Target, an acyl-CoA thioesterase from Sphingomonadales: MTPFERKITATQDDIDELGHVNNAVWVRWIQDMATAHWTAVADPDHVDAYVWVVTRHEIDYLRAVLPGETVTGHTWVGEAPKGARFDRHVEFVGEDGKPRVRAKTTWAIIDKASGRPIRVPPDVAAPFLK

Starting nanobody binder, numbered sequentially along the chain: EVKLVESGGGLVQPGGSLRLSCAASGFTFSSYFMGWYRQTPGKQRDLVADISTSGTPSYGDSVKGRFTISRDNTKNTVYLQMNSLKPEDTAVYYCAAGYSDYFNLSYWGQGTQVTVSS

Modelled complex:
Amino acid sequence: MTPFERKITATQDDIDELGHVNNAVWVRWIQDMATAHWTAVADPDHVDAYVWVVTRHEIDYLRAVLPGETVTGHTWVGEAPKGARFDRHVEFVGEDGKPRVRAKTTWAIIDKASGRPIRVPPDVAAPFLK
Amino acid sequence: EVKLVESGGGLVQPGGSLRLSCAASGFTFSSYFMGWYRQTPGKQRDLVADISTSGTPSYGDSVKGRFTISRDNTKNTVYLQMNSLKPEDTAVYYCAAGYSDYFNLSYWGQGTQVTVSS
């Protein structure tokens, strides 16, 4: 099983007054990992039918990232969905292979047609549970 | 009214090259990560290449060293330069865009056919 991964390079626009990547930028990068994985793996009909909304982030900020550094993000789903909710893991590692940020994010699935949360359909979840 | 319009596909012999383009409109292009995916009939989509908002590329293993993704935020366009093409690269190639806030947005183009054969 090969985890989904992406690379991101910190630019000056990502940097806070302390000289490293802003905590809010990490939230964006975490959410982008989930969206990229969904885009890559989900059935196109499911992409058209559903949107995911974040309900909770649990983030460990382990090591700062400086301007010009590139991180590799990895993401996976570890457990079956619970009702409308599906937990996702994200980890970013530096070029030295050491972790920078770890997160667990809870996403809720929303049916676009009704605008309401639904129970995660088994066929929507299945490609992510391997 | 998000639009992603792929172009540059076609028929090419093994060893040849093609450059795909994807013109984007209806969203703030610089805020979206972009990607190229491909699909053959009866198979799941494969990630070919992805490019972050800052321009950092990632590639699938089968295309590393042969394909190059790039973006031009002034033209709202993402490109895929495909070199040393092989018959196994034959597929419909899709441009995709993704954006996240507390919710996600994903968009797909209609696809462009690439055929590599003698």

All structures, and the effects of every sequence change, were inferred by computational prediction rather than measured.

## Mutant 1: S52L/Y102H/F103E

Given S52L/Y102H/F103E, the binder was predicted to bind far worse than the starting design. In the original CDR3, Y102 lay against target V53 and made a backbone hydrogen bond with target V54, while F103 covered target V51. Binder S52, in CDR2, had no stable contact. The mutant could not be placed reliably. A charged glutamate beside this valine-rich target strand may have been costly, though that change was not tested alone. The starting design remained the current lead.

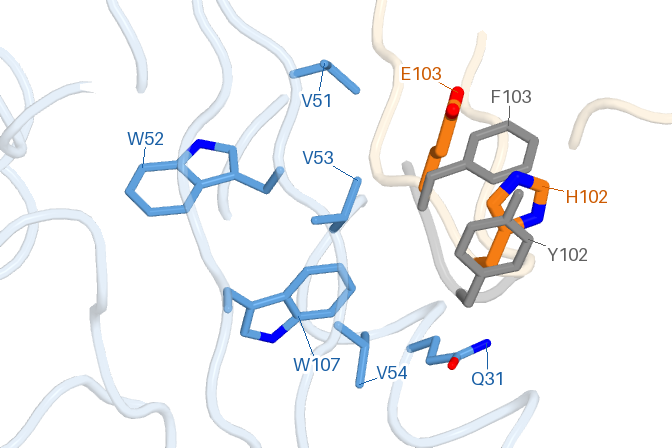
Y102H and F103E near target V51, V53 and V54, with old side chains in gray, new ones in orange and target residues in blue. In every panel, a dashed line is a polar contact in that particular model; the discussion ignores those that don't recur across predictions.

## Mutant 2: G98H/L105T

G98H/L105T was expected to strengthen the complex. Both CDR3 positions had only grazed target T35. Now H98 rested on T39 in the same target helix, and T105 hydrogen-bonded to K112 in a target loop. Histidine plausibly filled space that glycine left empty, and threonine supplied a hydroxyl that leucine lacked.

The binder also shifted. Its Y37 gained a hydrogen bond to the backbone of target T39, its L47 replaced Y37 against target A40, and its T56 backbone bonded to target R6. Binder F33 left target T35, and binder S100 lost its bond to the backbone of target Q31. Both changes were carried forward, with their separate contributions unresolved.

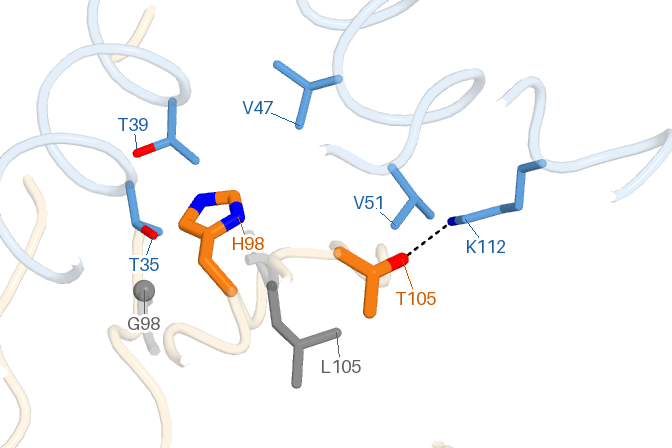
G98H and L105T with target T35, T39 and K112.

## Mutant 3: D101Y/N104W

With D101Y/N104W, the binder's predicted hold loosened sharply. In the current lead, the D101 backbone bonded to target Q31. Binder N104 sat between the target's helix and strand, hydrogen-bonding to T35 and to the backbone of W52. No dependable binding geometry emerged for the mutant. Tryptophan may have been too large for that space, although the tyrosine could also have interfered. Neither change was kept.

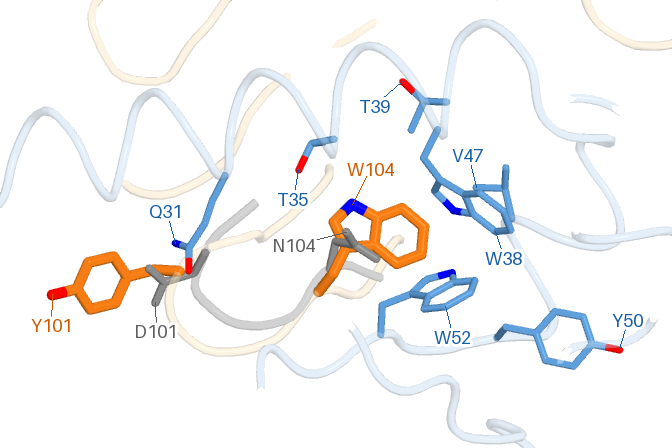
D101Y and N104W with target Q31, T35, W38 and W52.

## Mutant 4: F33K/S52W/T105M

The binder bearing F33K/S52W/T105M was modelled to engage the target much less tightly than the current lead. Beforehand, F33 in CDR1 leaned on target D32, binder S52 brushed target R6, and binder T105 bonded to target K112. The changes removed an aromatic ring, added bulk near the arginine and took away a hydroxyl. The mutant's position was too uncertain to show which mattered, and it was dropped.

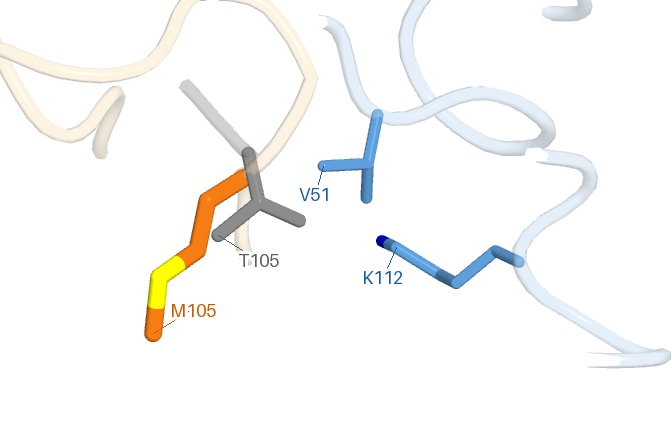
T105M laid onto the earlier design's pose, beside target V51 and K112.

## Mutant 5: T56W/Y102W/N104L

Upon T56W/Y102W/N104L, the complex was predicted to form less readily. In CDR2, W56 exchanged a backbone bond to target R6 for packing against target I8, W29 and D32. Binder W102 kept the backbone bond to target V54 but lost contact with V53. Binder L104 touched target T35 and W38 and retained backbone pairing with W52, while giving up asparagine's side-chain hydrogen bonds.

Elsewhere, binder F33, S58 and T105 gained contacts with target T35, R6 and V51, respectively, and binder W108 left target P44. The added packing apparently did not repay the losses, and the current lead stood.

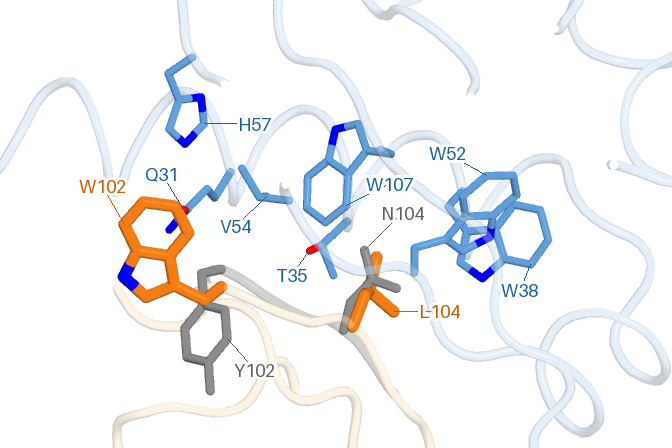
Y102W and N104L with target T35, W38, W52 and V54.

## Mutant 6: N104I

Given N104I alone, the binder was predicted to bind better. Asparagine's side chain had hydrogen-bonded to target T35 and the W52 backbone. Isoleucine gave up those bonds but preserved the backbone pairing and nestled against target A34, T35, W52 and W107. This largely nonpolar pocket seemed to suit a branched hydrocarbon better than an amide.

Framework R45 also gained a salt bridge with target D45, and binder T105 traded its bond to target K112 for contact with target V51. N104I joined the current lead.

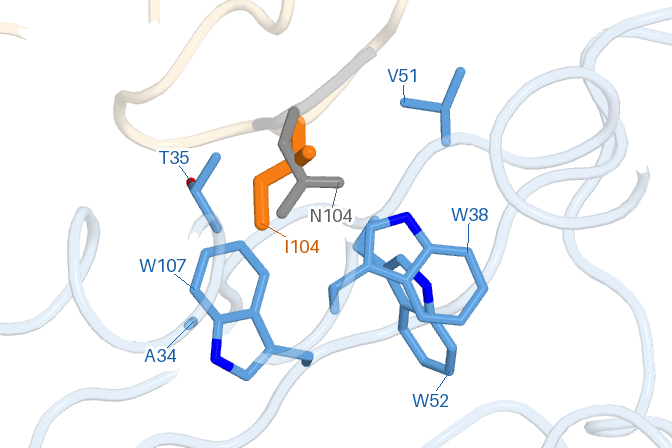
N104I among target A34, T35, W52 and W107.

## Mutant 7: S106Q

S106Q was expected to weaken the complex greatly. In the current lead, this CDR3 serine bonded to target K112 through its backbone, which glutamine could in principle also do. The mutant had no trustworthy placement, and the contacts did not explain the loss, though room for a longer side chain may have been limited. Serine was retained.

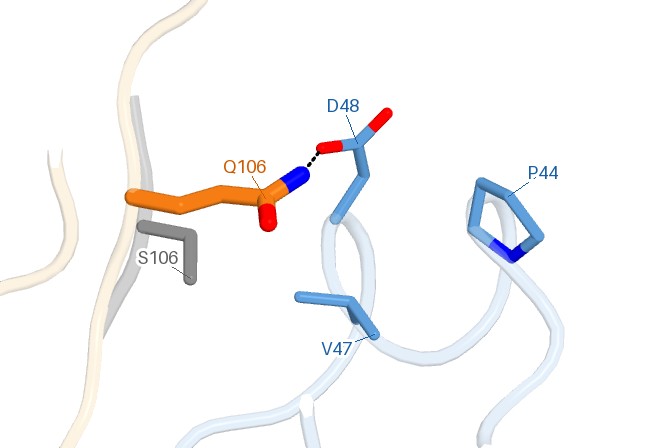
S106Q near target P44, V47 and D48.

## Mutant 8: D50Y/S52Y/D101S

With D50Y/S52Y/D101S, the computed hold on the target became far looser. Binder D50 had formed a salt bridge with target R6, which binder S52 only skimmed, and binder D101 had lightly touched target Q31 and W107. The mutant found no convincing orientation. Losing the charge pair while crowding CDR2 with aromatic rings was one possible cause. The changes were discarded.

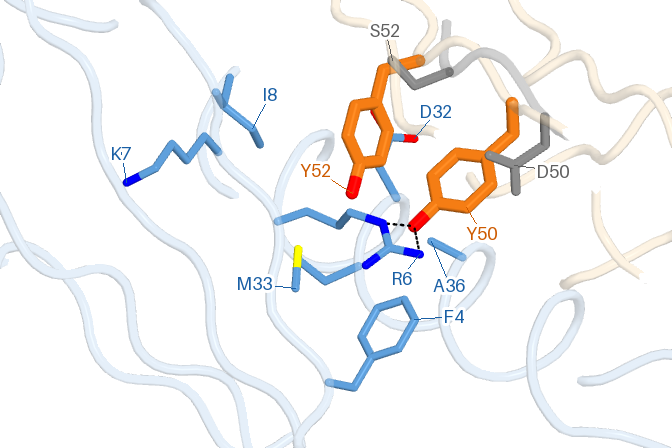
D50Y and S52Y with target R6, I8, D32 and A36.

## Mutant 9: D50E/D101G/F103Y

The binder bearing D50E/D101G/F103Y was predicted to engage the target more tightly than the current lead. The longer E50 hydrogen-bonded to target T39 in place of the salt bridge to target R6. Binder G101, like the aspartate before it, made only glancing contact, and binder Y103 stayed on target V53 while releasing V51.

Framework R45 gained packing and a salt bridge with target D48, whereas binder Y37, L47 and T56 lost their links to target T39, A40 and R6, respectively. Glycine may have eased the bend of CDR3, but no change could be credited separately. All three were carried forward.

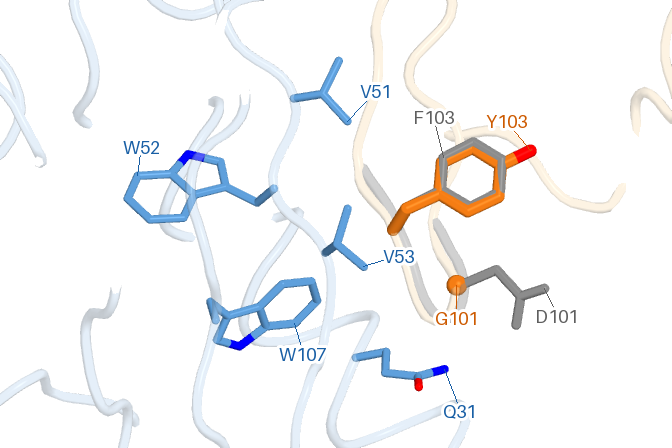
D101G and F103Y with target Q31, V51, V53 and W107.

## Mutant 10: F33N

Upon F33N, the modelled complex formed much less readily. The phenylalanine had spread across D32, T35 and A36 on the target helix, whereas asparagine made no lasting contact. Binder T53 also lost its hydrogen bond to target D32, and binder R45 its packing against target D48. A small polar group apparently could not replace the ring's broad face, so F33 stayed.

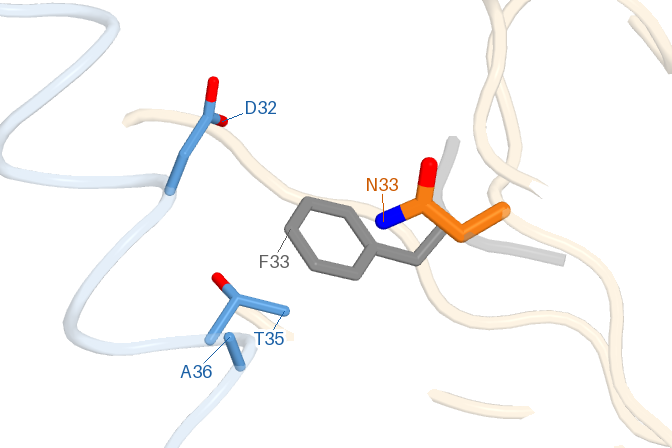
F33N beside target D32, T35 and A36.

## Mutant 11: F33Y

Given F33Y, the binder was expected to bind far worse. Tyrosine still covered target T35 and A36, but it hydrogen-bonded to the backbone of target D32 instead of packing against that residue. Binder R45 lost its packing with target D48. These modest differences did not readily explain so large a drop, although burying a hydroxyl may have cost more than the new bond returned. The change was rejected.

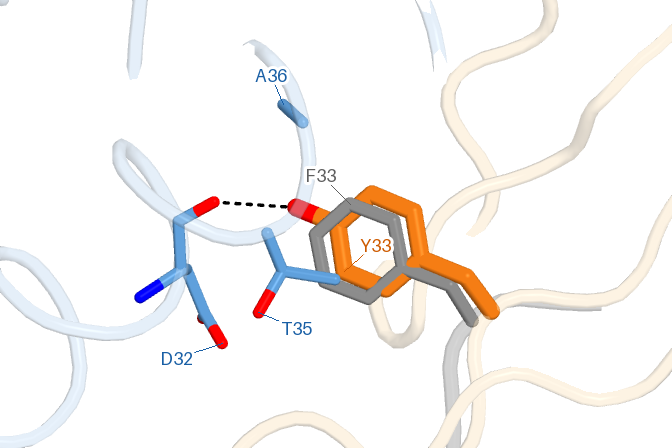
F33Y beside target D32, T35 and A36.

## Mutant 12: F33Y/Y102M

F33Y/Y102M was predicted to weaken the complex severely. Binder Y33 touched target T35 and A36 but not D32, and binder T53 lost its bond to that aspartate. Binder M102 preserved the backbone bond with target V54 without the tyrosine's packing there. Since F33Y alone had already been very costly, methionine's own effect was unclear. Neither was adopted.

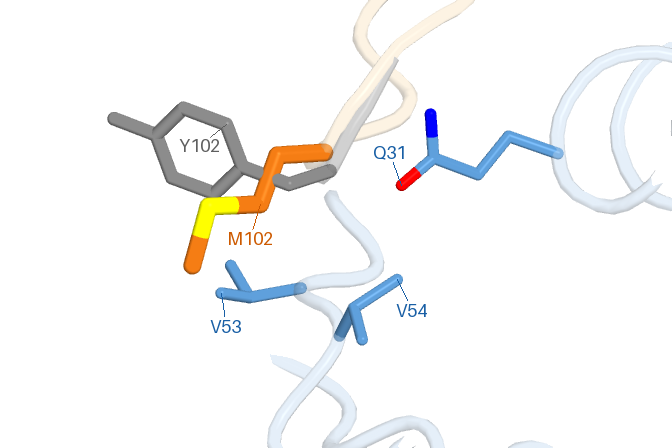
Y102M with target Q31, V53 and V54.

## Mutant 13: H98L/Y103T

With H98L/Y103T, the binder's modelled grip slackened greatly. L98 reached target T35 as well as T39, but T103 only skirted the target strand where tyrosine had covered V53. Binder E50 paired with target R6, binder S100 bonded to the backbone of target Q31, and binder Y37 moved from target P44 to A40. Meanwhile, binder F33 came away from target T35 and A36. Weaker aromatic packing on both strand and helix may have outweighed the gains, and the current lead was kept.

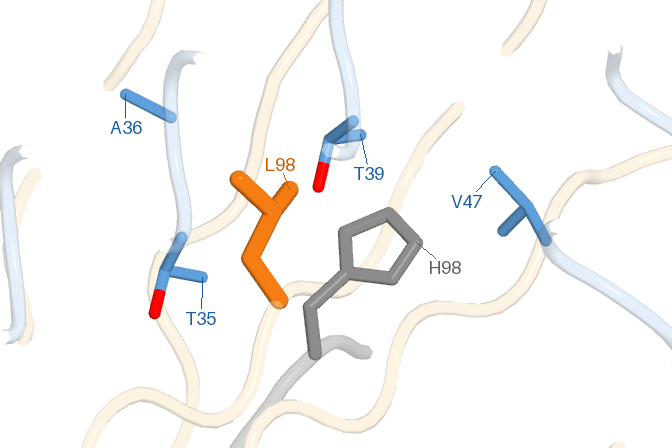
H98L with target T35, A36 and T39.

## Mutant 14: H98D/S100T/G101D

The binder bearing H98D/S100T/G101D was computed to engage far less tightly than the current lead. Its H98 had rested on target T39, its S100 had hydrogen-bonded to target D32 and T35, and its G101 had made little contact. The mutant's arrangement was unresolved. Added negative charge near target D32, or threonine's extra methyl group against the helix, could have contributed. None of the changes was kept.

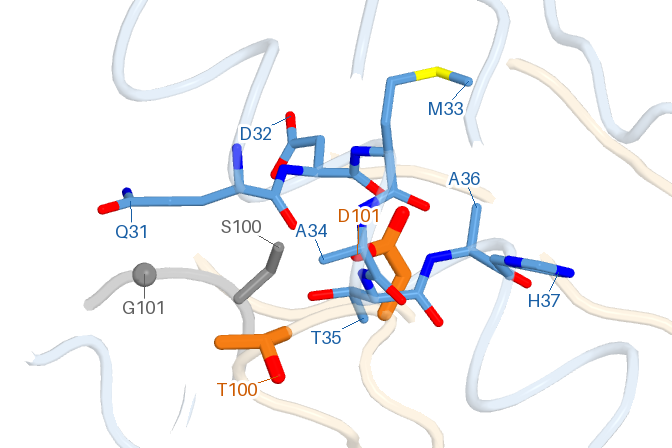
S100T and G101D laid onto the earlier design's pose, near target Q31, D32 and T35.

## Mutant 15: S100R

Upon S100R, the complex was expected to form far less readily. Serine had fitted closely against target T35 while bonding to it and to target D32. Arginine might seem a natural partner for that aspartate, yet no reliable complex was obtained. This suggested that a compact fit mattered more here than complementary charge, and S100 was retained.

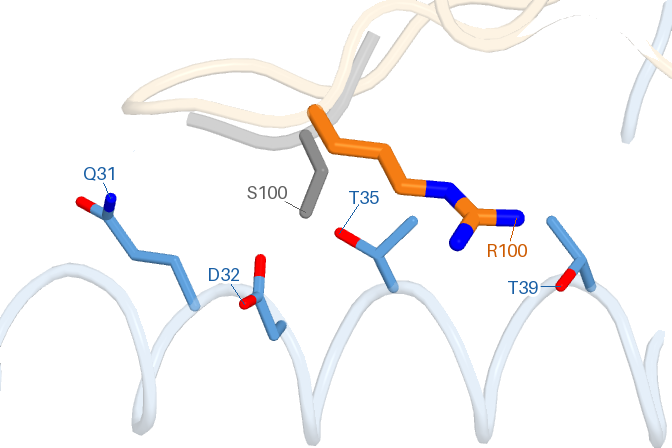
S100R with target Q31, D32, T35 and T39.

## Mutant 16: E50D/S100E/I104V

Given E50D/S100E/I104V, the binder was predicted to bind much worse. The changes shortened the side chain that bonded to target T39, placed an acid near target D32, and trimmed the residue lodged against target A34, T35 and W107. The new contacts could not be assigned with confidence. Earlier leads had accommodated D50, making the CDR3 changes the likelier causes. The mutant was set aside.

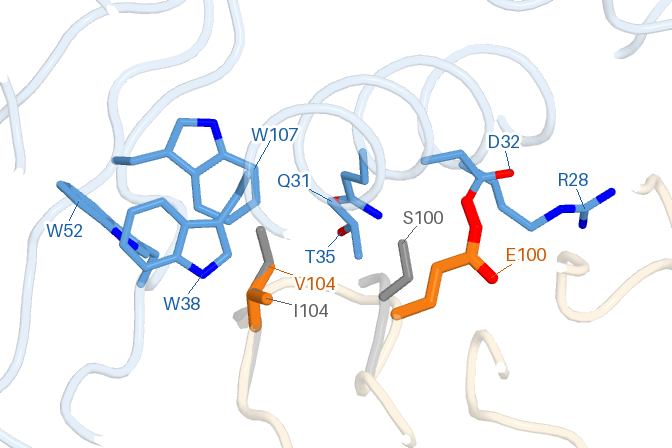
S100E and I104V with target D32, T35, W52 and W107.

## Mutant 17: F33S/E50Y/T53N

F33S/E50Y/T53N was expected to leave the complex far weaker. All three binder positions had held the target helix, F33 through packing, and E50 and T53 through hydrogen bonds to target T39 and D32, respectively. The mutant had no well-defined placement. Loss of the ring might have been enough, as with F33N, but the other changes could have added to it. The current lead was unchanged.

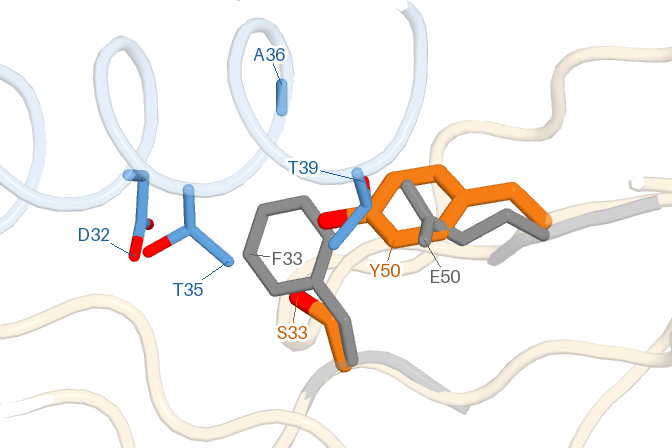
F33S and E50Y laid onto the earlier design's pose, with target D32, T35, A36 and T39.

## Mutant 18: F33W/G101F

With F33W/G101F, the predicted hold loosened drastically. Binder W33 kept the packing against target D32, T35 and A36 and added a hydrogen bond to D32, while binder F101 merely grazed target Q31. Binder Y103 gained contact with target V51, but framework R45 lost its salt bridges to target D45 and D48, along with its packing on D48. The larger rings may have nudged the binder away from that acidic patch. Both changes were dropped.

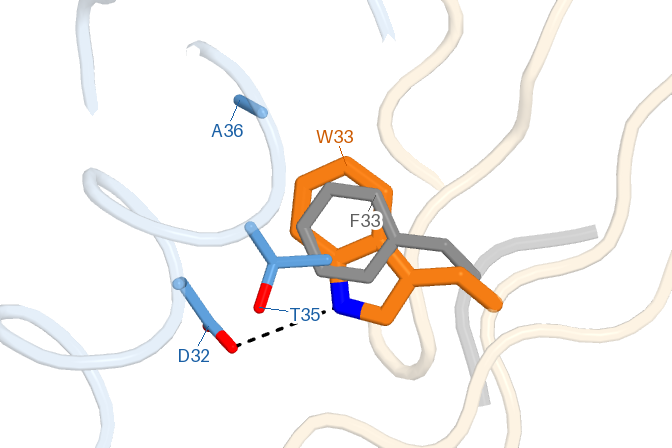
F33W beside target D32, T35 and A36.

## Final design

Mutant 9 was the best overall and was predicted to bind far better than the starting design, with a confidently modelled interface. It carried D50E/G98H/D101G/F103Y/N104I/L105T.

Final sequence: EVKLVESGGGLVQPGGSLRLSCAASGFTFSSYFMGWYRQTPGKQRDLVAEISTSGTPSYGDSVKGRFTISRDNTKNTVYLQMNSLKPEDTAVYYCAAHYSGYYITSYWGQGTQVTVSS

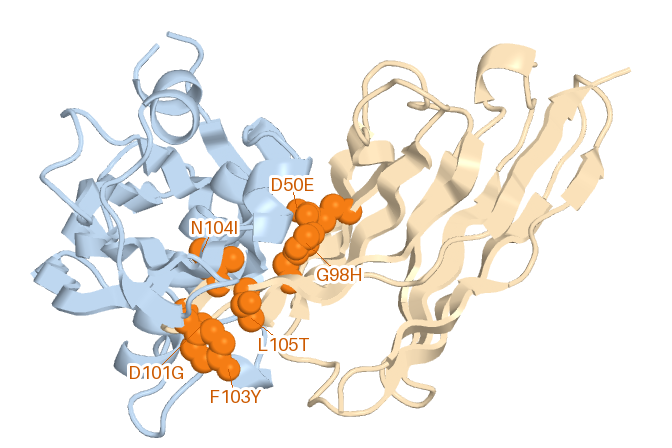
The whole final complex, with the target in pale blue, the binder in pale orange and side chains that differ from the start as orange spheres.

## What the predictions favored

Along the target's V51 to V54 strand, the predictions favored backbone hydrogen bonds from binder positions 102 and 104, with aromatic side chains at 102 and 103 and binder T105 against target V51. The clearest individual gain came from isoleucine at 104, in the pocket lined by target A34, T35 and W107.

On the target's D32 to T39 helix, they favored phenylalanine at binder position 33 and a small hydrogen-bonding serine at 100, accompanied by binder T53 at target D32 and binder E50 and H98 at target T39. The framework also took part, with positively charged R45 meeting target D45 and D48, Y37 on target P44, and W108 on target D48.

The changes to avoid most clearly were asparagine or even tyrosine at binder position 33, arginine at 100 and glutamine at 106. Bulky residues at 52 or 101 and nonaromatic ones at 103 also fared poorly, though only tested alongside other changes. A new local contact was often not enough to improve predicted binding when helix packing or the framework salt bridges were lost.